# A minibinder against a Penicillium phosphotransferase domain

A leucine on a loop sits at the centre of this site on the aminoglycoside phosphotransferase domain-containing protein from Penicillium. A 94-residue minibinder gathers its first and third helices around that leucine and reaches outward to tyrosines, prolines and charged side chains. Every structure and binding effect described here is computed, and none is measured.

Target sequence: MSRSRDFVVTIPSINFDHLGGTEIKLDQPSLSPPRTFVLDEKISEDYQTMTQEEYKRQPVPPFAVVKFSCHSLLDPTQQGFMRIYMQIPLDSTFSSAPEVRAQQAVSQCTHTELKALASLDRENCMAVPKLLGYGEGLQGVEEFVPGGYINYVAWARVPGEPVDYYTFLKRDFEYRQRLRSAFRTAYEELSRCSWQPGLTPPSKIIYDDVTKVMHISGFRGAYPMDIEPFSDETYVLWGLAKPSDGLDWYTDSSDWTW

Starting binder: SETEKLVRLIFKVGSALQVRAFQIIESLKDGDKEALKKFEELLEEWEEILKFFKEEIEKTPKPSDIQHLVYYQQEYVSEFKKDLKKFKEEFKKQ

Folding the sequences together gives this model.
């Protein structure tokens, strides 16, 4: 059996194009009224494949993940994003009969992004996009793993623009300082809620220069822990300051570009 | 905790490598063909570091709690490899 990541040129195609226009009802958290969203455009898709040998060592099933833009059915001006996580079969069994794929089913697997957004919502964290709802379900007989999980999480589109590393440093200094100030405010609010966002490229921080508010997104790589105190190094690590060229850039900030 | 120390290391190393990737891409956008080799070497180094982190994660009490940190960075390296291909193609036209 060949591992798809090692020697197979073609990874099995997972067709999510048919989901555009689909109405998705999100009934969690249960204390909120259910909300229905319409999927608009597919933004990305990705997957973590797994061989049977890998699964035996670490029995966390392989999955596909897809992101769509979306809007509220009852209020189309309320726009957001939805990510869908679904179990996929082990590598060698993608073309197997549905019964074989169904035997792999895992009915529940809550991904970190959902845990983070749900936790941050309970803490009323103002530094992150608002959770719009989520749903946890099971795949049907014609899907990739009948009886396997399929989970949905939606969050609000926030005003502003994603930061672009290459154009940020070319903006005037006063603009850059306003953005850095907004980032520090958002970062310290997130720190209060004890969720480390993990590796977050600048495009995951969204800044609105009209309101001077920043939102931090991108919780797929997050982890619940106390965040280290803010320092000037934090700007560099998030792409908001350019360090010196050496590997020891953190030892002397006098050569950094602000 | 030891798990939190590893998580912090995974984040800091990944962020530092990301900063290097952005600086190299800036040089490539300025037309520096010699930065292609630097970019390729950076991505190879990043992959080796991620292999090391996978091994260290297996030593923690509950690897399933933190293995997504490596998976997420592997996706990110894959995106940078697409950028590398684009720059290689652009420089061939010159």
């Amino acid at each position: 059996m060949s591992r798809s990541r090692d020697f197979v040129v073609t990874i099995p195609s997972i067709n999510f194009d048919h989901l555009g226009g689909t109405e998705i009802k999100l009934d969690q958290p249960s204390l909120s009224p259910p909300r229905t969203f319409v999927l608009d455009e597919k933004i990305s898709e990705d997957y973590q494949t797994m061989t049977q040998e890998e699964y035996k060592r670490q029995p966390v099933p392989p999955f596909a993940v897809v992101k769509f833009s979306c809007h509220s059915l009852l209020d189309p001006t309320q726009q957001g994003f939805m990510r869908i996580y679904m179990q996929i079969p082990l590598d060698s069994t993608f073309s197997s009969a549905p019964e074989v794929r169904a035997q792999q089913a895992v009915s529940q697997c809550t991904h970190t992004e959902l845990k983070a957004l749900a936790s941050l919502d309970r803490e009323n964290c103002m530094a992150v996009p608002k959770l719009l709802g989520y749903g946890e379900g099971l795949q049907g007989v014609e899907e990739f793993v009948p009886g396997g999980y399929i989970n949905y999480v939606a969050w609000a589109r926030v005003p502003g623009e994603p930061v672009d590393y290459y154009t940020f440093l070319k903006r005037d200094f006063e603009y850059r300082q306003r953005l850095r100030s907004a980032f520090r405010t958002a970062y310290e609010e997130l720190s209060r809620c004890s969720w480390q966002p993990g590796l977050t490229p600048p495009s995951k921080i969204i800044y609105d220069d009209v309101t001077k508010v920043m939102h931090i997104s991108g919780f797929r790589g997050a982890y619940p822990m106390d965040i280290e105190p803010f320092s000037d190094e934090t700007y560099v690590l998030w792409g908001l300051a350019k360090p010196s060229d050496g590997l020891d850039w953190y030892t002397d900030s006098s050569d950094w570009t602000w | 905790s030891e798990t939190e120390k590893l998580v912090r290391l995974i984040f800091k190393v990944g962020s530092a490598l990301q900063v290097r990737a952005f600086q190299i891409i800036e040089s490539l956008k300025d037309g520096d063909k010699e930065a292609l080799k630097k970019f390729e070497e950076l991505l190879e180094e990043w992959e080796e570091i991620l292999k090391f982190f996978k091994e260290e994660i297996e030593k923690t009490p509950k690897p399933s709690d933190i293995q997504h940190l490596v998976y997420y960075q592997q996706e990110y390296v894959s995106e940078f490899k697409k950028d590398l291909k684009k720059f290689k193609e652009e420089f061939k036209k010159q």

The central leucine is the target's L199. Binder helix 1 runs past it, from target M225 and E228 to Y165 and Y166, while helix 3 lies along target Q58, G221 and R220. Each mutant is made from the best design so far and judged against it.

## The central loop and its flanks

Given the swaps F to Y at position 22, K to Y at position 29 and Y to K at position 72, the mutant is expected to equal the starting design in binding. Binder Y22 still rests on target Y165 and P202, and binder Y29 on target Y166. K72 gives up the old ring's contacts with target L199, R220 and G221 and brings a positive charge near R220, while binder Y76 gains a hydrogen bond to the L199 backbone. Gains may offset losses, and the swaps are not kept.

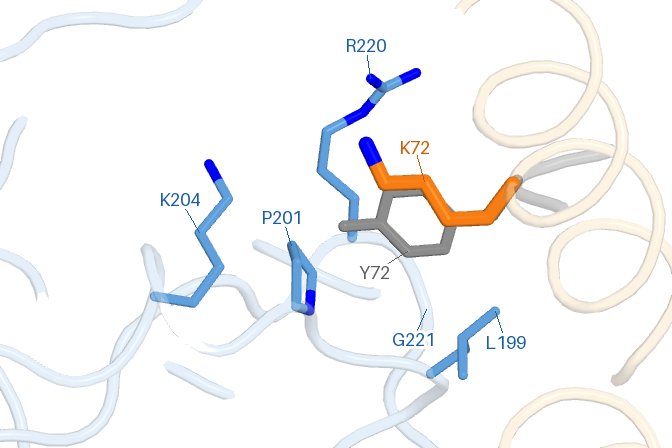
Y to K at binder position 72, with the old side chain gray, the new one orange, and target residues including L199, K204 and R220 blue. Here and below, any dashes link polar atoms that lie close in one sampled model; the description keeps to bonds found in a majority of the models.

Should R be swapped to Q at position 8, recognition of the target is predicted to continue unaltered. The arginine lies against target M225, hydrogen-bonds to the D226 backbone and forms a salt bridge with E228, whereas glutamine only grazes this area. R8 stays, although its contacts appear dispensable.

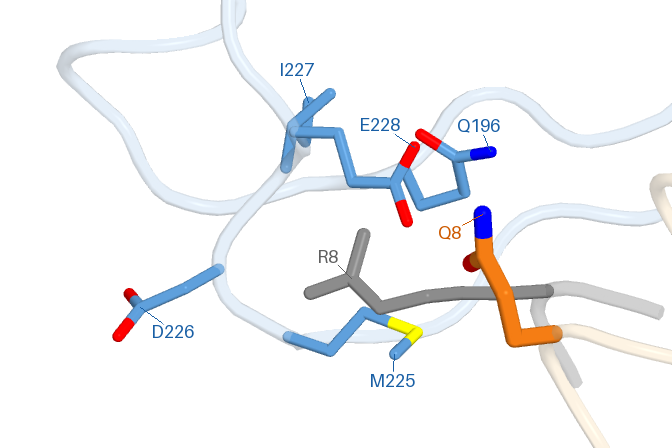
R to Q at binder position 8, beside target M225, D226 and E228.

Our model suggests that H to L at position 68 does not affect recognition. The histidine hydrogen-bonds to target T112 and the A222 backbone. Leucine's side chain cannot do so and leans on target F63 instead, perhaps an even exchange of polar for nonpolar contact. H68 is retained.

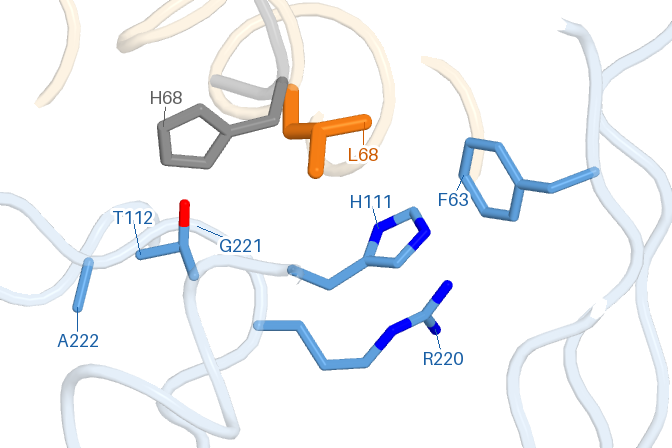
H to L at binder position 68, among target F63, T112 and A222.

## Along helix 1

Swapping S to T at position 15, Q to N at position 23 and K to E at position 29 leaves a weaker predicted binder. T15 meets target L237 as serine does, and N23, like the glutamine, only brushes the target. E29 loses the lysine's contact with target Y166, and binder F22 parts from target P202. A loosening of this end of the helix could explain the result, but no swap can be blamed individually. All are discarded.

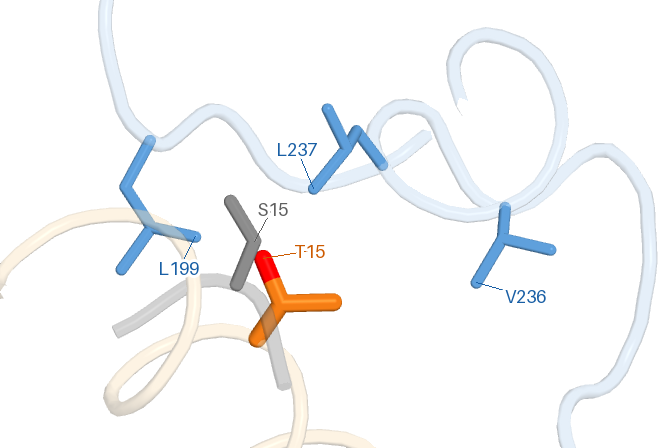
S to T at binder position 15, near target L199, V236 and L237.

G to Y at position 14 seems not to matter for computed binding. The glycine lies just within reach of target L199, yet the much larger tyrosine finds no lasting partner. Binder F11 gains contact with target Q196, Y223 and M225, while binder R8, V19 and I25 each lose contact elsewhere. The glycine stays.

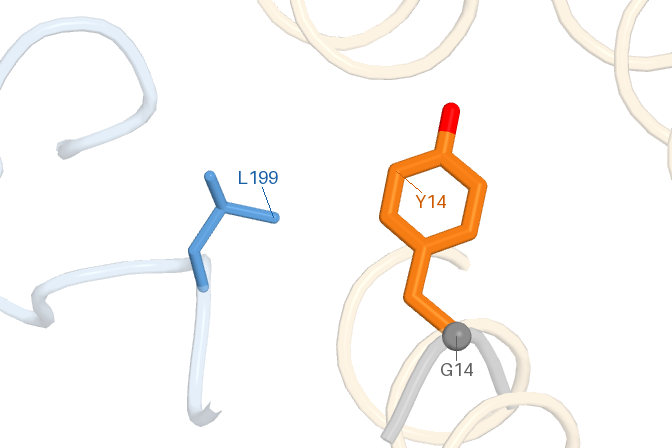
G to Y at binder position 14, with target L199.

As a result of F to Y at position 22, made alone, predicted affinity holds. The ring keeps target Y165 and P202 and adds Y166 and P201, while binder F11 slips from target L199. Either aromatic residue appears to suit this patch of rings, and F22 remains.

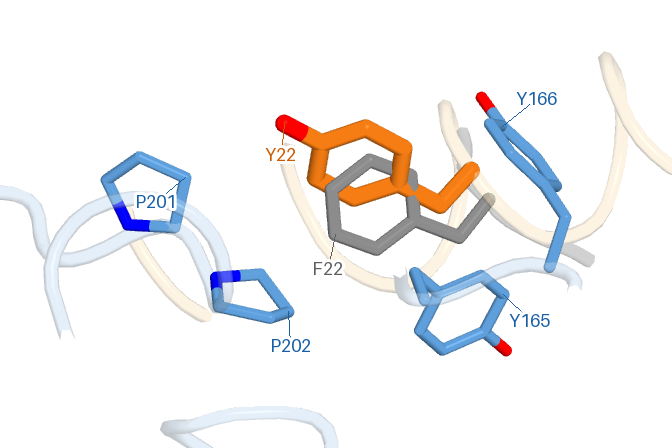
F to Y at binder position 22, against target Y165, Y166, P201 and P202.

Given F to L at position 11, E to D at position 26 and E to T at position 58, the mutant is expected to match the best design so far. L11 keeps target G198 and exchanges L199 for Q196. The shorter D26 still touches target K242, but trades its salt bridge for a hydrogen bond to target Y165. On helix 2, T58 settles against target Q58, which the glutamate hardly reaches. None of these swaps is adopted.

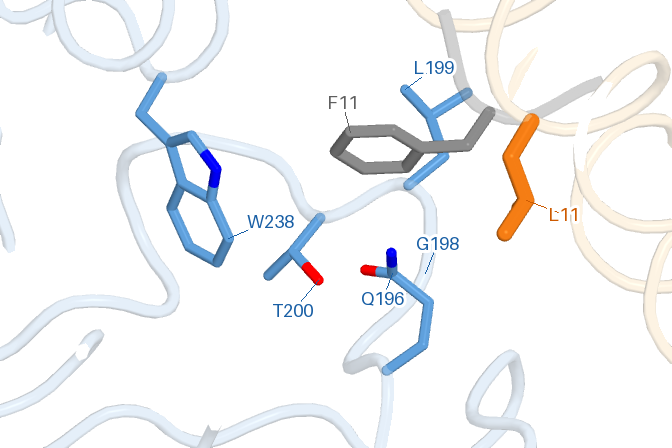
F to L at binder position 11, beside target Q196, G198 and L199.

## Helix 3 and the rim of the site

Should the binder take E to N at position 26, H to V at position 68 and Y to F at position 72, modelled recognition stays about the same. N26 rests on target Y165 and Y166 in place of the salt bridge to K242. V68 loses the histidine's hydrogen bonds and only skims target R220, while F72 keeps target L199 and R220 without a hydroxyl. Added nonpolar contact from binder V19 and F22 may compensate. The mutant is set aside.

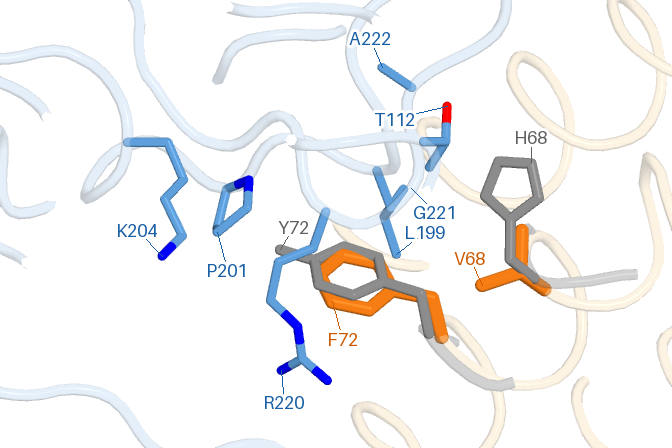
Y to F at binder position 72 and H to V at position 68, with target T112, L199 and R220.

The model suggests that L to F at position 69 has no real effect on recognition. Where leucine touches target G221, the ring also spreads over G198, A222 and Y223, although binder H68 loses its hydrogen bond to target T112. Wider coverage brings no evident gain, so L69 stays.

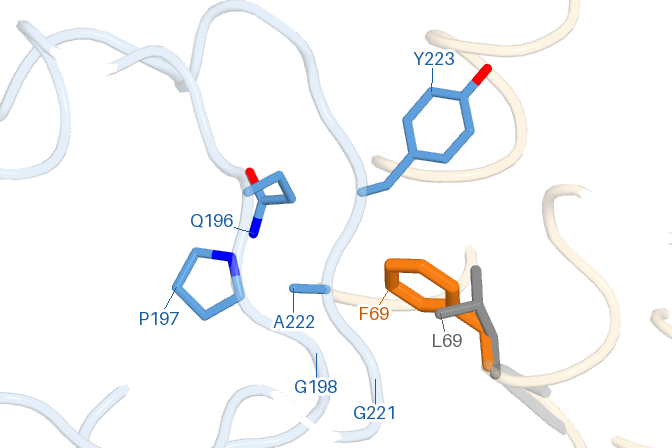
L to F at binder position 69, over target G198, G221, A222 and Y223.

Swapping E to K at position 4, K to E at position 29 and Q to L at position 67 leaves an equally good binder in the prediction. K4 lets go of target M225, and L67 replaces a hydrogen bond to target Q58 with nonpolar contact to Q58 and V60. Here E29 does reach target Y166, so glutamate at this position need not break that contact. The starting design remains the best so far.

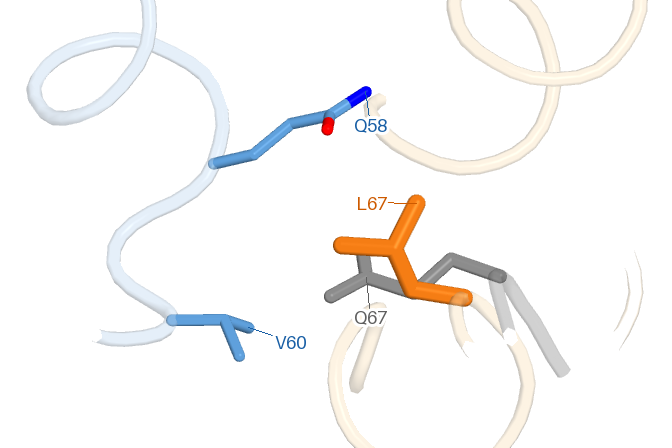
Q to L at binder position 67, beside target Q58 and V60.

The combination of V to A at position 19, H to F at position 68 and Y to W at position 71 seems not to matter for predicted binding. A19 withdraws from target P243 and scarcely meets V236. F68 covers the histidine's site without its hydrogen bonds. W71 adds a hydrogen bond to the tyrosine's partner, target Q48, and extends to target F63, V65 and R220. The larger ring may make up for the losses, but the set is not kept.

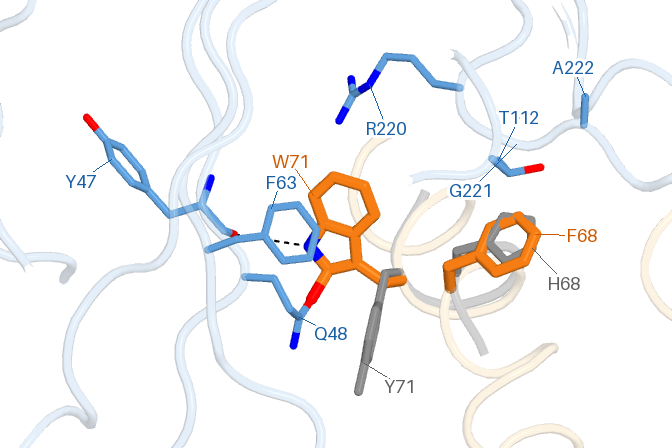
H to F at binder position 68 and Y to W at position 71, among target Q48, F63, T112 and R220.

## Around target L237 and Q58

As a result of K to R at position 12, S to Q at position 15 and S to A at position 64, predicted affinity increases. R12 loses the lysine's salt bridge to target E228 and has no stable partner in this structure. Q15 lies on target L237, as serine does, and position 64 remains at the fringe near target V60. Binder F11 shifts from target L199 toward Q196, Y223 and M225, but it gains the same partners in the position 14 mutant without benefit. The contacts therefore do not explain the improvement. All three swaps are carried forward in the new best design so far.

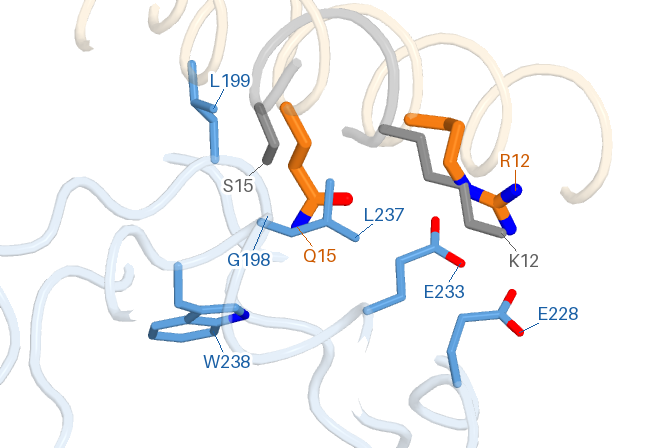
S to Q at binder position 15 and K to R at position 12, near target E228, E233 and L237.

Given Q to V at position 67, L to N at position 69 and Y to L at position 76, the mutant is expected to bind about as well as this new design. V67 touches target Q58 and V60 without the glutamine's hydrogen bond. N69 bonds to the backbone of target G221, which leucine only grazes here, while L76 keeps target L199 but loses P201. The exchanges may cancel, and none is retained.

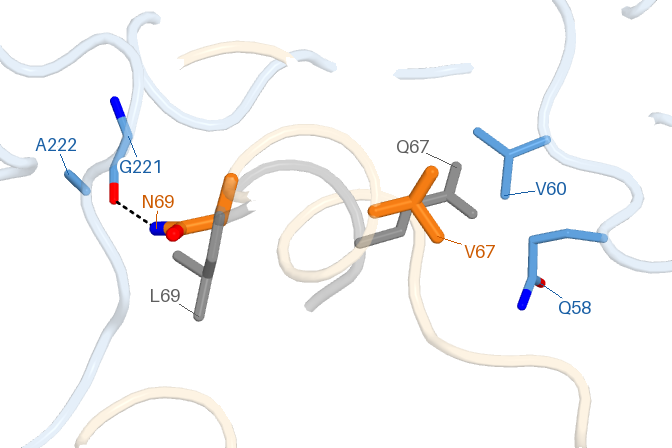
Q to V at binder position 67 and L to N at position 69, with target Q58, V60 and G221.

Should Q be swapped to A at position 67, recognition is predicted to stay much as it is. Alanine gives up both the hydrogen bond to target Q58 and the contact with V60. Since the swap is made alone, it suggests that these interactions contribute little, perhaps because water serves Q58 equally well. Q67 stays in place.

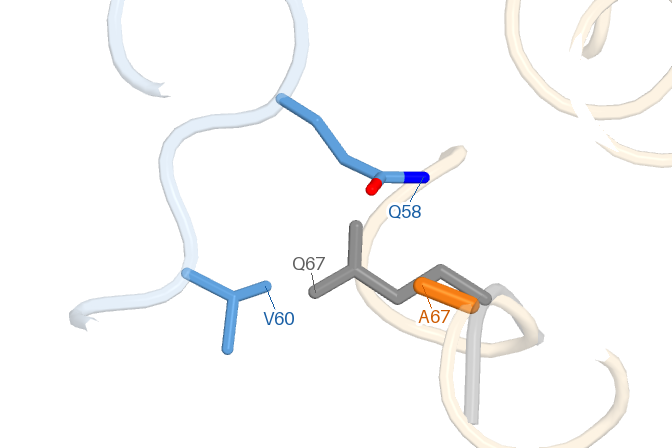
Q to A at binder position 67, beside target Q58 and V60.

## Either side of target L199

Our model suggests that Y to E at position 72 enhances recognition of the target. The tyrosine lies against target R220 and G221. Glutamate keeps G221, accepts a hydrogen bond from the backbone of target L199 and forms a salt bridge with target K204. Binder Q15 also gains a hydrogen bond to target T200.

A backbone amide beside a lysine is a natural site for a carboxylate. Tyrosine, phenylalanine and lysine at position 72 all lack these bonds, which may be why designs carrying them fare alike. Charge alone is a less convincing explanation, since the mutant containing K72 shows no predicted penalty. E72 joins the best design so far.

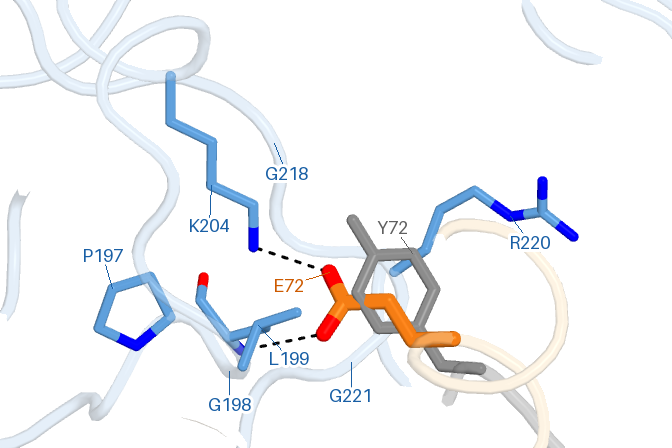
Y to E at binder position 72, among target L199, K204, R220 and G221.

Swapping F to I at position 11, F to Y at position 22 and Y to W at position 71 leaves a binder of similar predicted strength. I11 holds target Q196 and G198 but loses Y223 and M225. Y22 exchanges target P201 for Y166, and W71 adds a hydrogen bond to target Q48 and contact with F63. Binder V19 and Q23 both lose their hold on target P243. The swaps are not adopted.

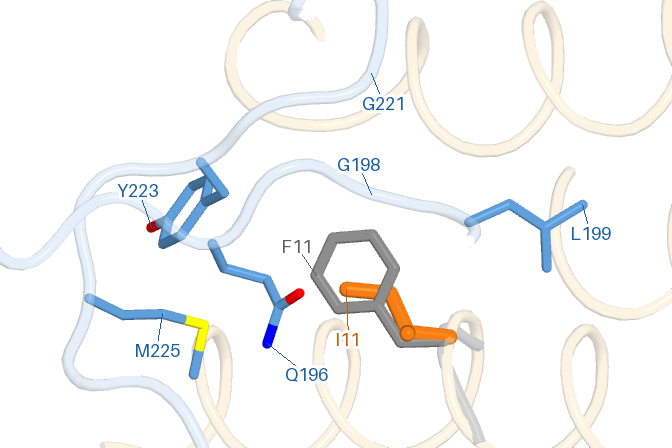
F to I at binder position 11, beside target Q196, G198, Y223 and M225.

F to I at position 11 and Y to W at position 71, this time with I to T at position 25, seem to make no difference to computed binding. I11 again covers less of the target than phenylalanine, and W71 again reaches target Q48 and F63. T25 hydrogen-bonds to target Y166, where the isoleucine has no lasting contact, while binder W46 leaves target L199 and binder Q23 loses its bond to target P243. The new bonds may only repay these losses, and the mutant is not kept.

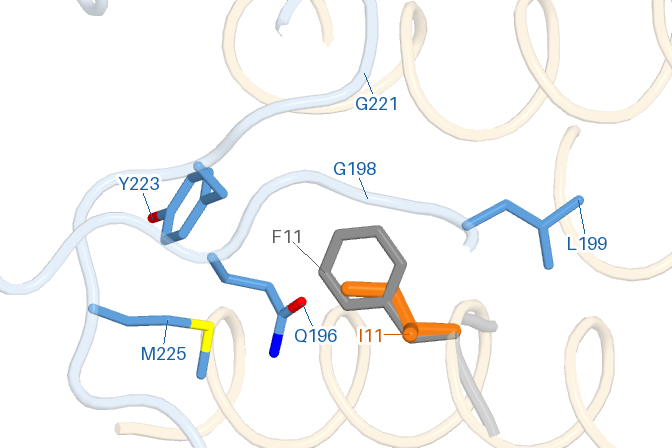
F to I at binder position 11, with target Q196, G198, L199 and Y223.

## The whole interface

The best design overall carries K to R at position 12, S to Q at position 15, S to A at position 64 and Y to E at position 72. It is predicted to bind better than the starting design, and its interface is modelled with confidence.

Final binder: SETEKLVRLIFRVGQALQVRAFQIIESLKDGDKEALKKFEELLEEWEEILKFFKEEIEKTPKPADIQHLVYEQQEYVSEFKKDLKKFKEEFKKQ

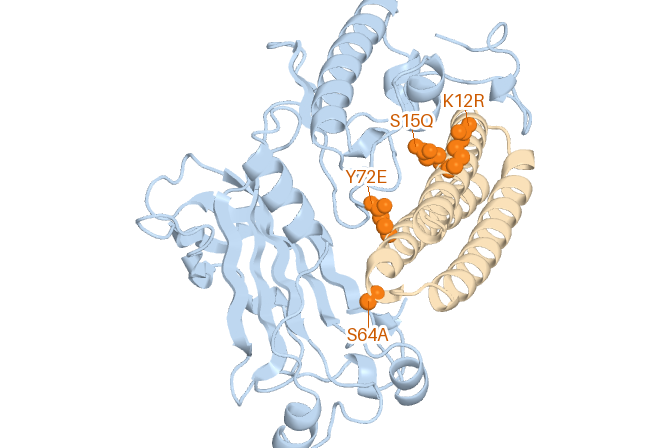
The final complex, with the target pale blue, the binder pale orange and the side chains that differ from the start shown as orange spheres.

The predictions favor a binder that surrounds the side chain of target L199 and also bonds to the backbone of its loop. Binder W46, Q73 and Y76 cover the leucine, while Q15, Q18 and E72 supply hydrogen bonds to the loop. The clearest preference is for glutamate at position 72, within reach of target K204. Binder R12, Q15 and A64 are favored as a group, and in the final model R12 pairs with target E233 and A64 rests on target V60.

Nonpolar side chains at binder positions 11, 19 and 22 line the rest of helix 1's contact. Position 22 accepts either phenylalanine or tyrosine, and smaller residues pass at 11 and 19 in the company of other swaps. Positions 8, 67 and 68 each tolerate losing their hydrogen bonds, and extra bulk at 14, 69 or 71 brings no predicted gain in the mutants tried. The combination to avoid is binder T15, N23 and E29. On this target, the predictions favor well-placed polar partners for the central loop over larger side chains that simply cover more surface.